The target is a DUF86 domain-containing protein. Its site is a largely helical surface, formed by stretches near the two ends of the sequence, and the binder is an antibody Fv. Every structure here is a model, and every effect on binding comes from calculation rather than experiment.

Target: MNIDLEKIKQRVSDIIESIEEINKLTSMDEGEFWVDKRNIASLKYFLLQAIEALGSICVHICAKKLNRGVSSIGECIELLQKENIISLDLFVRLKKMIGFRNRLIHRYWEIDDKKVYEYAQKDLKDLYDFINEIKKLF

Starting design: VH: EVQLQQSGPELVRPGASMKISCKASGYTSTKYSTNWVKQSHGKNLEWIGLILAKNGETSYNQKFKGKATLTVDKSSSTAYMELLSLTSEDSAVYYCARAVGDQPFINLSYYWGQGTTLTVSS VL: QAVVTQESALTTSPGETVTLTCRSSTGDDIFIAFTNWVQEKPDHLFTGLIGGRFNLNPGVPARFSGSLIGDKAALTITGAQTEDEAIYFCALLIDEVEVFGGGTKLTVL

A model of the two together, with the target as the first chain:
Amino acid sequence: MNIDLEKIKQRVSDIIESIEEINKLTSMDEGEFWVDKRNIASLKYFLLQAIEALGSICVHICAKKLNRGVSSIGECIELLQKENIISLDLFVRLKKMIGFRNRLIHRYWEIDDKKVYEYAQKDLKDLYDFINEIKKLF
Amino acid sequence: EVQLQQSGPELVRPGASMKISCKASGYTSTKYSTNWVKQSHGKNLEWIGLILAKNGETSYNQKFKGKATLTVDKSSSTAYMELLSLTSEDSAVYYCARAVGDQPFINLSYYWGQGTTLTVSS
Amino acid sequence: QAVVTQESALTTSPGETVTLTCRSSTGDDIFIAFTNWVQEKPDHLFTGLIGGRFNLNPGVPARFSGSLIGDKAALTITGAQTEDEAIYFCALLIDEVEVFGGGTKLTVL
Repeated sequence: MNIDLEKIKQRVSDIIESIEEINKLTSMDEGEFWVDKRNIASLKYFLLQAIEALGSICVHICAKKLNRGVSSIGECIELLQKENIISLDLFVRLKKMIGFRNRLIHRYWEIDDKKVYEYAQKDLKDLYDFINEIKKLF
Repeated sequence: EVQLQQSGPELVRPGASMKISCKASGYTSTKYSTNWVKQSHGKNLEWIGLILAKNGETSYNQKFKGKATLTVDKSSSTAYMELLSLTSEDSAVYYCARAVGDQPFINLSYYWGQGTTLTVSS
Repeated sequence: QAVVTQESALTTSPGETVTLTCRSSTGDDIFIAFTNWVQEKPDHLFTGLIGGRFNLNPGVPARFSGSLIGDKAALTITGAQTEDEAIYFCALLIDEVEVFGGGTKLTVL
């Protein structure tokens, strides 16, 4: 009921910016991508920016639409799936995305940069699908 | 610099089909899409669909499914749009345009062809 | 069917700042940041200007910028020039379909 649509639009804009920057990075020749360490660093940054924006949207929906406080993005997307706001298929894909996010920020784990690149190439649509599946709430 | 050259204007009869070509030069990546756009009298633009160069994957505006078929020949850097069962309502200027990247939901097209005028006479 | 609305015409002068707007009539404004801007000059000369909010295409002059203002996408020309006289279309991605506005004729006098 009390969804702040302007906040949602700003977070969606952040996801879209990230999608477009990731697209530019993965569109260069792969050999050229790996030559400059700034490319993989930028790719990781925009993935994190998108996931943080997605998490902010999820927490907002849980609080304002479902009257639930949540302690993690994982709990949030689980609740959205249980309430049929997002599909089971998207929920499974978003769990994988959150796993990548958690590895990116933990200093005791090494994420394989090739797997990050593969995710950005193959699964970037997960971010678009999230926006598309939640738009019915607005 | 990327340049898109489209096939020339066509005059066809109702019920016929026709194919428009769009040849790119100056582009070195296989990671692009070719988008197709219809411009009707009165300047209205309608997106028809896109095709990915990498694997030939297509996405269509539902309005043009069954009307338009998109193909690509990577070896000649040429995209094609075939229009079927032509009527006078298909008379328009048709453009190809190239977007960077291989994501079917990102349609920003940097470069546009010169347009192909199609006239369907009764 | 979604309708994308633009001003039909705007007039400016060389050196002035002008802003063109684009909005959806169906409330699909959550996707407004997927707005693309294209320029049509005489003889069907189309050029993509801006993808999304900030992604200025290579070779496009820096005086062009994109932004979001309320429920609208905006194209701003800071310091308009006579060669900027053209028709400007926005395109909005709605349900995986690109939907064009009717275009804004910009006159620079």

Numbering is sequential along each chain rather than by an antibody scheme. Binder residues are marked VH or VL, and unmarked residues belong to the target. Each candidate is built from and compared with the reference, the best design so far.

## Candidate 1

VL Asp28Gln + Gly52Tyr alters CDR-L1 and CDR-L2 residues that graze Lys135 and Glu20, respectively. Applied to the reference, the pair is predicted to strongly disfavor binding and is dropped. No reliable pose emerges; tyrosine may crowd the helix around Glu20, but neither change is isolated.

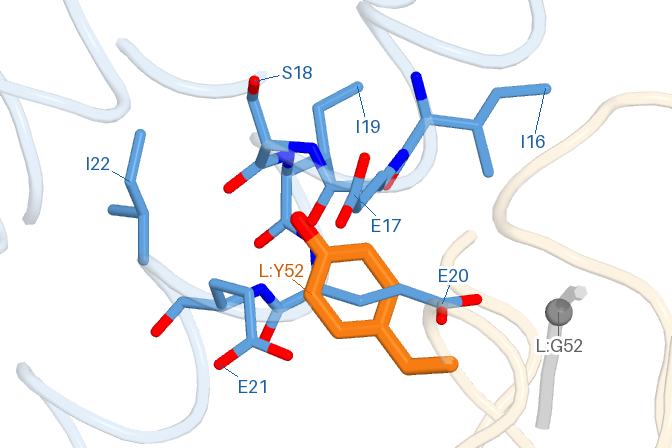
VL Gly52Tyr is overlaid on the reference pose near Ile16, Ile19 and Glu20, with the old side chain gray, the new one orange and target residues blue. Dashes in these pictures mark polar contacts in a single prediction; only those that persist from model to model count as bonds in the text.

## Candidate 2

VH Phe105Asn + Ile106Thr replaces two CDR-H3 residues: phenylalanine lies against Ile19, Leu124, Lys125 and Tyr128, and isoleucine against Ile19 and Asn23. When both changes are introduced, modelled binding is greatly weakened, and the reference stands. The binder cannot be placed with confidence, probably because small polar side chains cover this hydrophobic patch poorly.

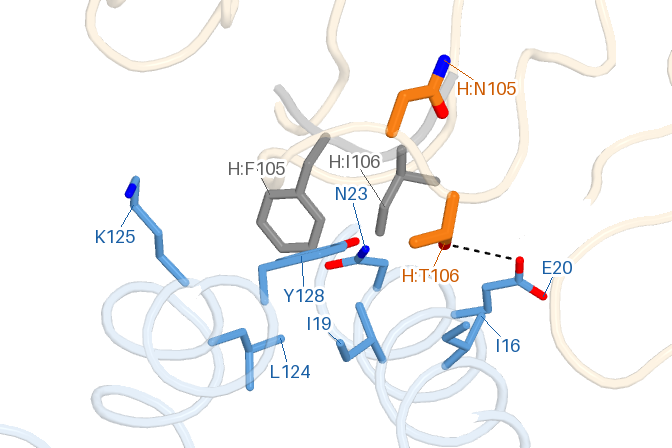
VH Phe105Asn + Ile106Thr is shown with Ile19, Asn23, Leu124, Lys125 and Tyr128.

## Candidate 3

VH Val100Asn + VL Glu96Asp alters CDR-H3 and CDR-L3. The valine backbone hydrogen-bonds to Asn23, while the glutamate pairs with Lys125, contacts Tyr128 through packing and a backbone hydrogen bond, and lies near the like-charged Asp129. Together the changes tighten predicted binding, giving a new reference. Both new residues touch the target only lightly, and VL Arg53 gains a backbone hydrogen bond to Glu20. Reduced repulsion may contribute, but the contacts do not clearly explain the gain.

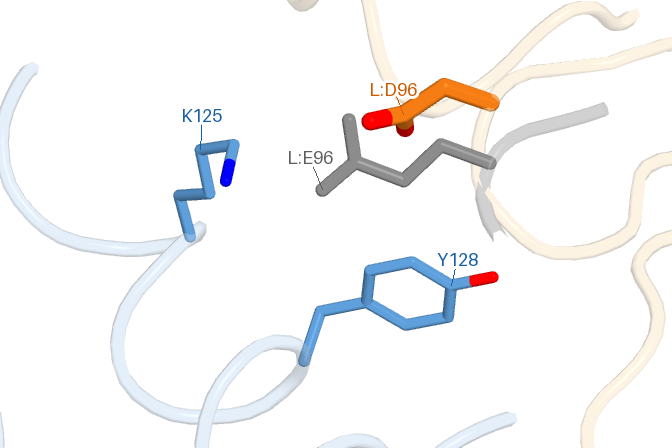
VL Glu96Asp is shown with Lys125 and Tyr128.

## Candidate 4

VH Ile106Lys + VL Phe34Asn replaces the isoleucine on Ile19 and Asn23 and a CDR-L1 ring covering Ile16, Ile19, Glu20 and Tyr128. The predicted outcome is a large loss of affinity, so the reference is kept. No dependable pose results; charged and polar groups are presumably costly to bury near Ile19.

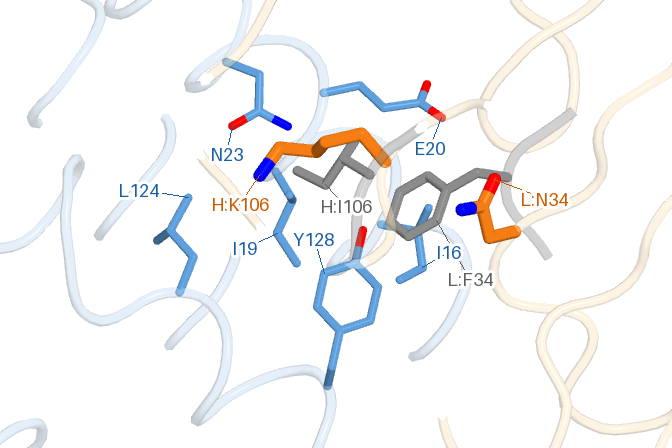
VH Ile106Lys + VL Phe34Asn appears beside Ile16, Ile19, Asn23 and Tyr128.

## Candidate 5

VH Gly101Ser + VL Asn57Phe alters a CDR-H3 glycine whose backbone hydrogen-bonds to Ser27 and a CDR-L2 asparagine without persistent contact. Binding is expected to be on par with the reference, which is retained. Serine bonds to Asn23 instead, and phenylalanine finds no stable partner, suggesting an even trade of hydrogen bonds.

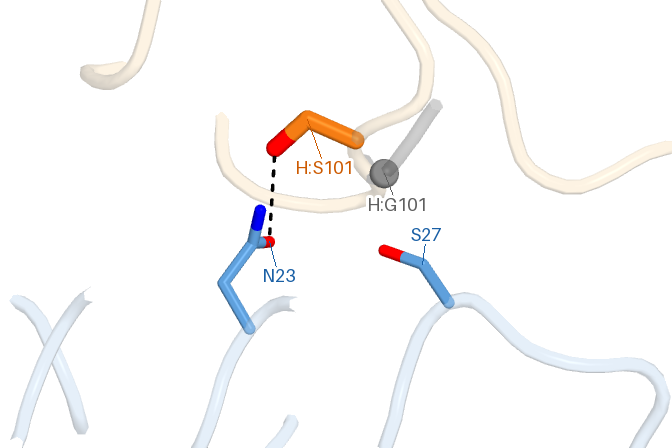
VH Gly101Ser is shown with Asn23 and Ser27.

## Candidate 6

VL Arg53Gln replaces a CDR-L2 arginine that rests on Ile16 and hydrogen-bonds to Ser13 and, through its backbone, Glu20. Set against the reference, the candidate has far inferior computed binding and is discarded. No pose is trustworthy, but arginine's reach and positive charge may suit this partly acidic helix.

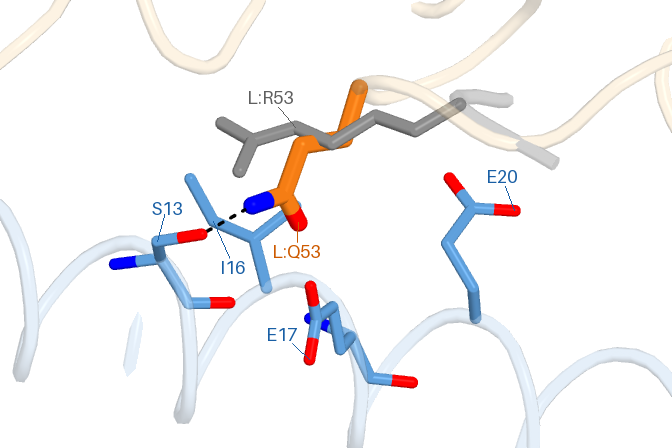
VL Arg53Gln is drawn with Ser13, Ile16, Glu17 and Glu20.

## Candidate 7

VL Asp29Val + Ile32Tyr alters CDR-L1, where the aspartate has no lasting contact and the isoleucine meets Ile131. The pair is predicted to favor binding and is carried forward. Tyrosine lies against Lys135, while valine remains unengaged. VH Asp102 gains hydrogen bonds to Asn23 and Thr26, although VH Gly101 loses its bond to Ser27, VH Ile106 leaves Ile19 and VL Phe31 leaves Lys9. The benefit may reflect a resettling of the whole interface, and neither change can be credited alone.

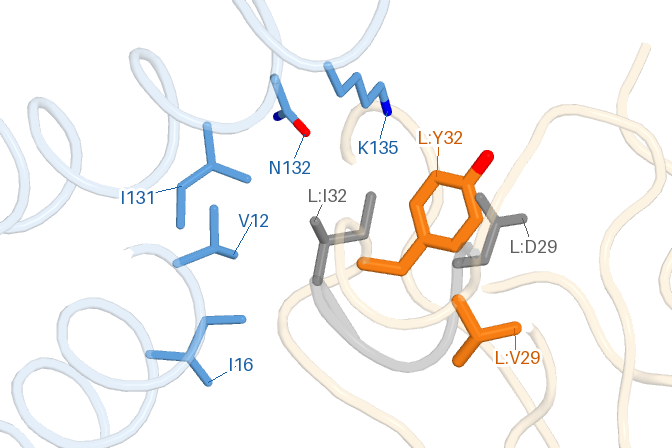
VL Asp29Val + Ile32Tyr is shown with Val12, Ile131 and Lys135.

## Candidate 8

VH Gly101Pro replaces a glycine that now only brushes Asn23 and Ser27. When proline is introduced, predicted binding is much weakened, and the reference stands. Proline rests against Asn23, but neighboring VH Asp102 loses its bonds to Asn23 and Thr26. The rigid ring probably distorts the loop.

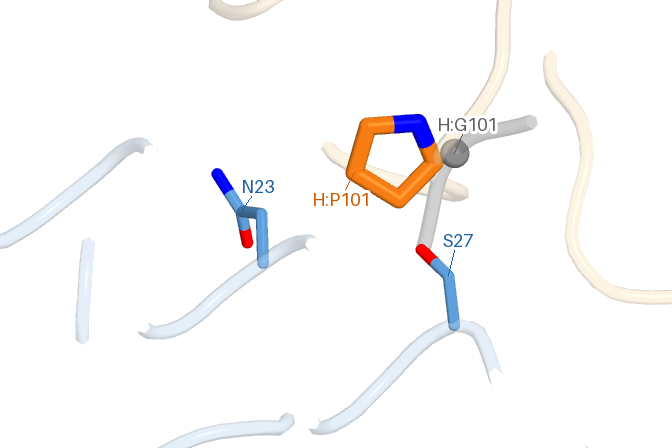
VH Gly101Pro appears beside Asn23 and Ser27.

## Candidate 9

VL Asn55Pro replaces a CDR-L2 amide that hydrogen-bonds to Glu20. Engineered into the reference, it loosens modelled binding and is not kept. Proline makes no sustained contact and cannot donate a hydrogen bond, a loss that a regained bond from VL Arg53 to Ser13 apparently fails to offset.

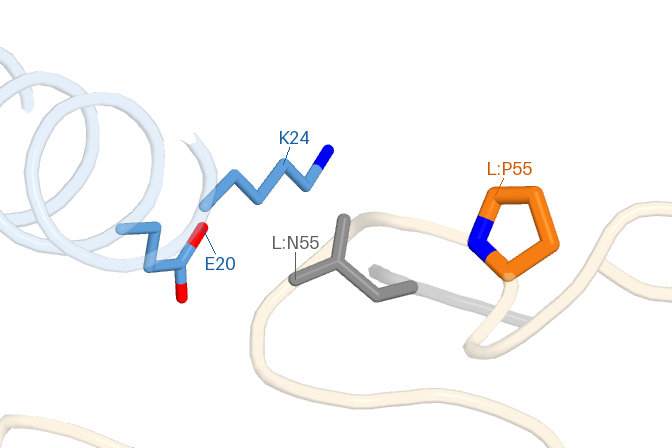
VL Asn55Pro is shown with Glu20 and Lys24.

## Candidate 10

VL Gly52Tyr + Arg53Asn replaces the glycine grazing Glu20 and the arginine that lies on Ile16 and bonds through its backbone to Glu20. The prediction is a large loss of affinity, leaving the reference unchanged. Tyrosine contacts Glu20 and hydrogen-bonds to Asn23, asparagine scarcely reaches Ile16, and VH Asp102 loses backbone bonds to Asn23 and Ser27. Displacement of CDR-H3 and poorer coverage of Ile16 may both contribute.

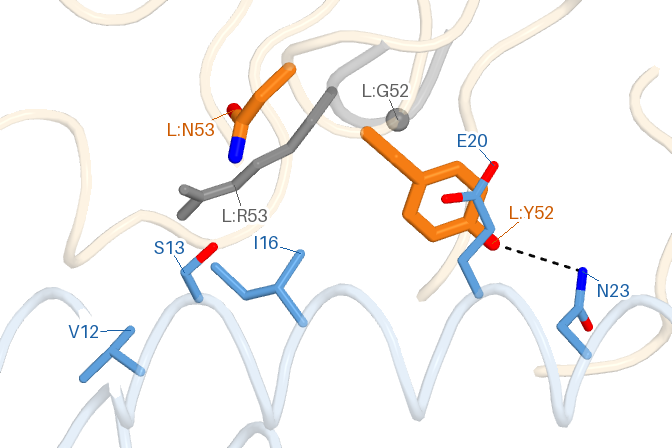
VL Gly52Tyr + Arg53Asn is drawn with Ile16, Glu20 and Asn23.

## Candidate 11

VH Lys31Leu + VL Ala33Trp alters CDR-H1 and CDR-L1. The lysine lies along Ser27 and hydrogen-bonds to Tyr117 and the Thr26 backbone; the alanine sits against Ile16 and Tyr128. Binding is expected to be far weaker than that of the reference, which stays. No credible pose is obtained. Leucine cannot supply lysine's side-chain bonds and tryptophan may not fit, so either could be responsible.

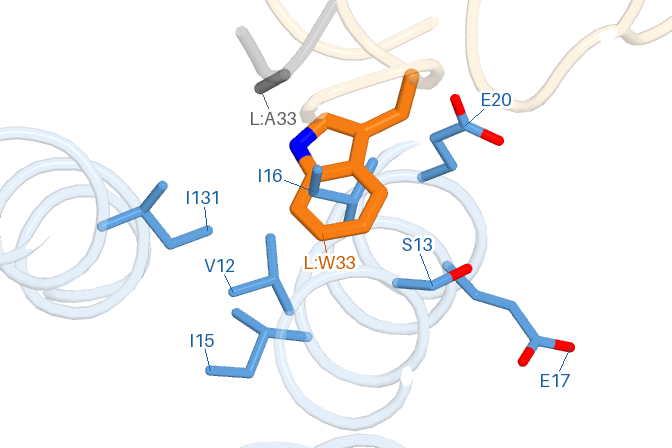
VL Ala33Trp is overlaid on the reference pose near Val12, Ile16 and Ile131.

## Candidate 12

VH Gly101Asn replaces the glycine lightly touching Asn23 and Ser27. Set against the reference, this candidate has superior computed binding and takes its place. Asparagine hydrogen-bonds to Asn23 through its side chain and to Ser27 through its backbone. New bonds also link VH Thr30 to Asp29 and VH Asp102 to Gln121. Engaging both Asn23 and Ser27, where serine engages only the former, probably steadies the loop.

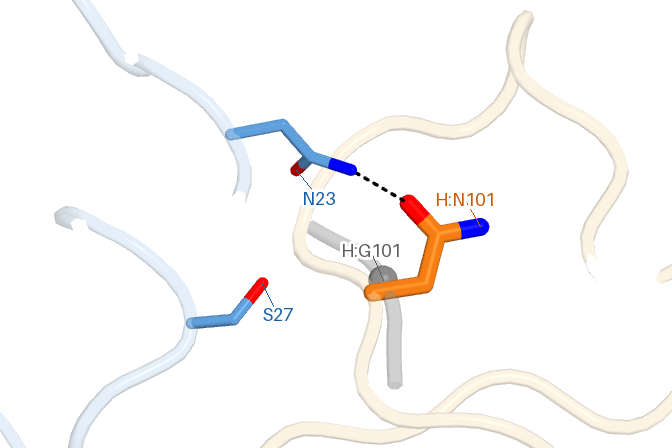
VH Gly101Asn is shown with Asn23 and Ser27.

## Candidate 13

VH Phe105Val + VL Asp28Glu replaces the ring spanning Ile19, Leu124, Lys125 and Tyr128 and an aspartate now salt-bridged to Lys9. The pair is predicted to disfavor binding strongly and is dropped. Glutamate keeps the bridge, but valine reaches only Lys125 and Tyr128. VH Ile106 regains Ile19, while bonds from VH Thr30 to Asp29 and VH Asn101 to Asn23 disappear. An underfilled hydrophobic patch seems the likelier cause, though the changes are not separated.

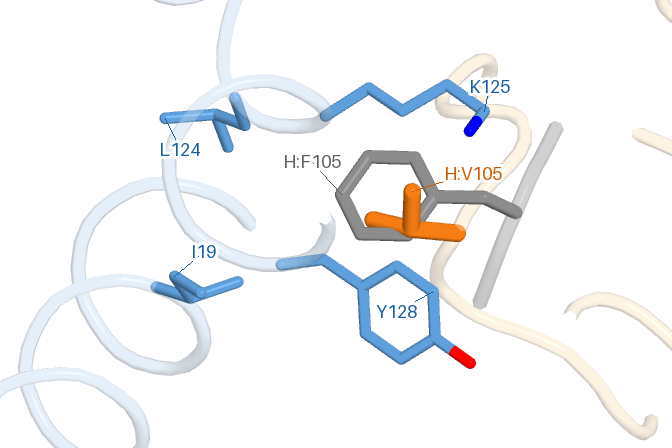
VH Phe105Val appears beside Ile19, Leu124, Lys125 and Tyr128.

## Candidate 14

VH Asn101Met replaces the asparagine bonded to Asn23 and Ser27. With methionine introduced, modelled binding is greatly weakened, and the reference is kept. Methionine merely skims both residues, and bonds from VH Thr30 to Asp29 and VH Asp102 to Thr26 are lost. This suggests that the amide supports the surrounding polar network.

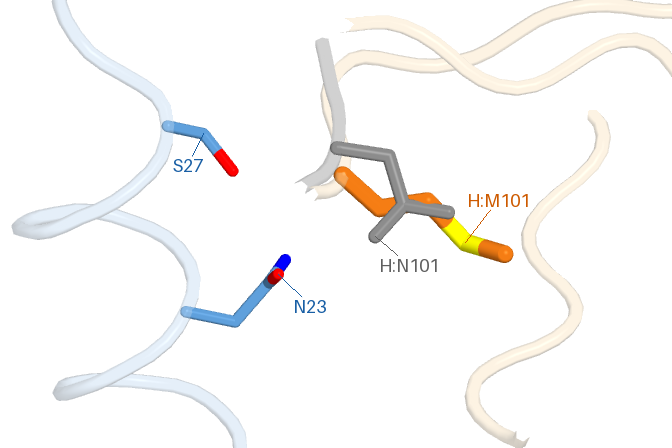
VH Asn101Met is drawn with Asn23 and Ser27.

## Candidate 15

VH Lys31Trp + Ile106Tyr replaces the lysine engaging Thr26, Ser27 and Tyr117 and the isoleucine resting on Asn23. Engineered into the reference, the changes loosen predicted binding sharply and are discarded. Tyrosine still meets Asn23, but tryptophan has no stable contact, and VH Thr30 and VH Asn101 lose their bonds to Asp29 and Asn23, respectively. Loss of the lysine anchor is a plausible cause, although tyrosine's bulk may also matter.

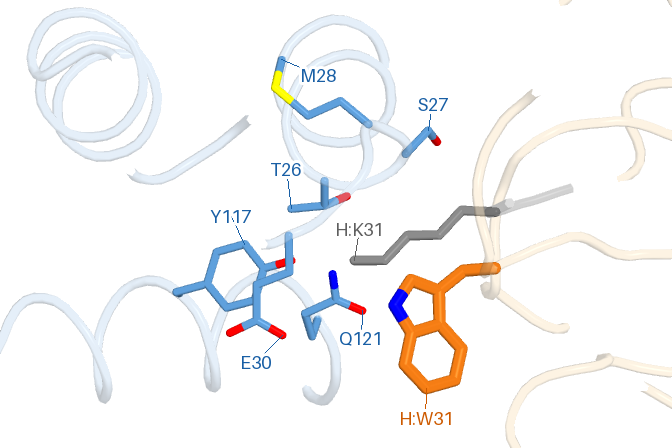
VH Lys31Trp is shown with Thr26, Ser27 and Tyr117.

## Candidate 16

VH Asn100Arg + Gln103Thr alters CDR-H3. The asparagine grazes Ser27, while the glutamine contacts Asn23 and Leu124 and hydrogen-bonds to the backbones of Ala120 and Gln121. A large loss of affinity is predicted, so the reference stands. Arginine likewise grazes Ser27, threonine bonds only to Asn23, and VH Asp102 loses its bond to Gln121. Threonine is probably too short to bridge the two helices, though an effect of arginine is not excluded.

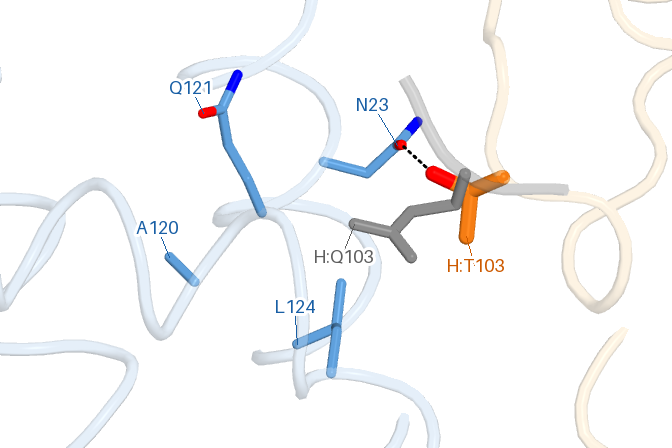
VH Gln103Thr appears beside Asn23, Ala120, Gln121 and Leu124.

## Candidate 17

VH Ile106Val + VL Arg53Asn shortens side chains lying against Asn23 and Ile16, respectively. Binding is expected to be weaker than that of the reference, which is retained. Valine only brushes Ile19 and Asn23, asparagine hydrogen-bonds to Glu20, and VH Gln103 no longer presses on Asn23. The lost packing appears to outweigh the new bond and added CDR-L1 contacts with Lys9 and Ile16.

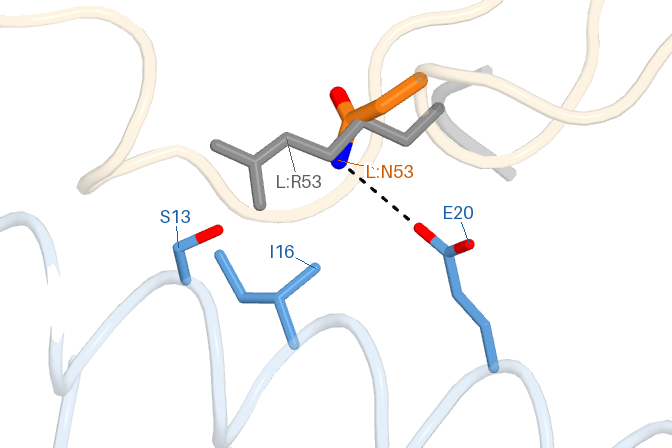
VL Arg53Asn is shown with Ser13, Ile16 and Glu20.

## Final design and preferences of the site

Candidate 12 is the best design overall, with a confidently modelled interface and far better predicted binding than the start. It carries VH Val100Asn + Gly101Asn and VL Asp29Val + Ile32Tyr + Glu96Asp.

Final design: VH: EVQLQQSGPELVRPGASMKISCKASGYTSTKYSTNWVKQSHGKNLEWIGLILAKNGETSYNQKFKGKATLTVDKSSSTAYMELLSLTSEDSAVYYCARANNDQPFINLSYYWGQGTTLTVSS VL: QAVVTQESALTTSPGETVTLTCRSSTGDVIFYAFTNWVQEKPDHLFTGLIGGRFNLNPGVPARFSGSLIGDKAALTITGAQTEDEAIYFCALLIDDVEVFGGGTKLTVL

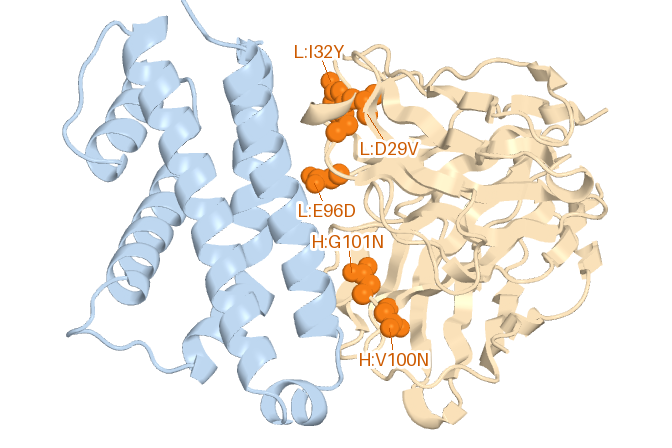
The final complex shows the target in pale blue, the binder in pale orange and side chains that differ from the start as orange spheres.

The predictions favor a hydrophobic center over Ile16, Ile19, Leu124 and Tyr128, covered by aromatic rings at VH Phe105 and VL Phe34, with VL Leu93 and the small VL Ala33 alongside. VL Phe31 and VL Tyr32 extend the packing toward Lys135, while VH Ile106 rests on Asn23 and the long VL Arg53 on Ile16.

Around Asn23, Thr26 and Ser27, they favor hydrogen-bonding side chains of suitable reach: VH Lys31, VH Asn101, VH Asp102 and VH Gln103. The amide of VL Asn55 serves Glu20 and Lys24. Acidic residues at VL positions 28, 95 and 96 pair with Lys9, Lys135 and Lys125, respectively, although VL Asp96 lies near the like-charged Asp129 in the final model.

The predictions disfavor proline or methionine at VH 101, proline at VL 55 and glutamine at VL 53, each tested alone. On the less certain evidence of paired changes, they also disfavor smaller or polar residues in the hydrophobic center, bulk at VL 33 or VL 52, shortening VH Gln103, and hydrophobic replacements for VH Lys31.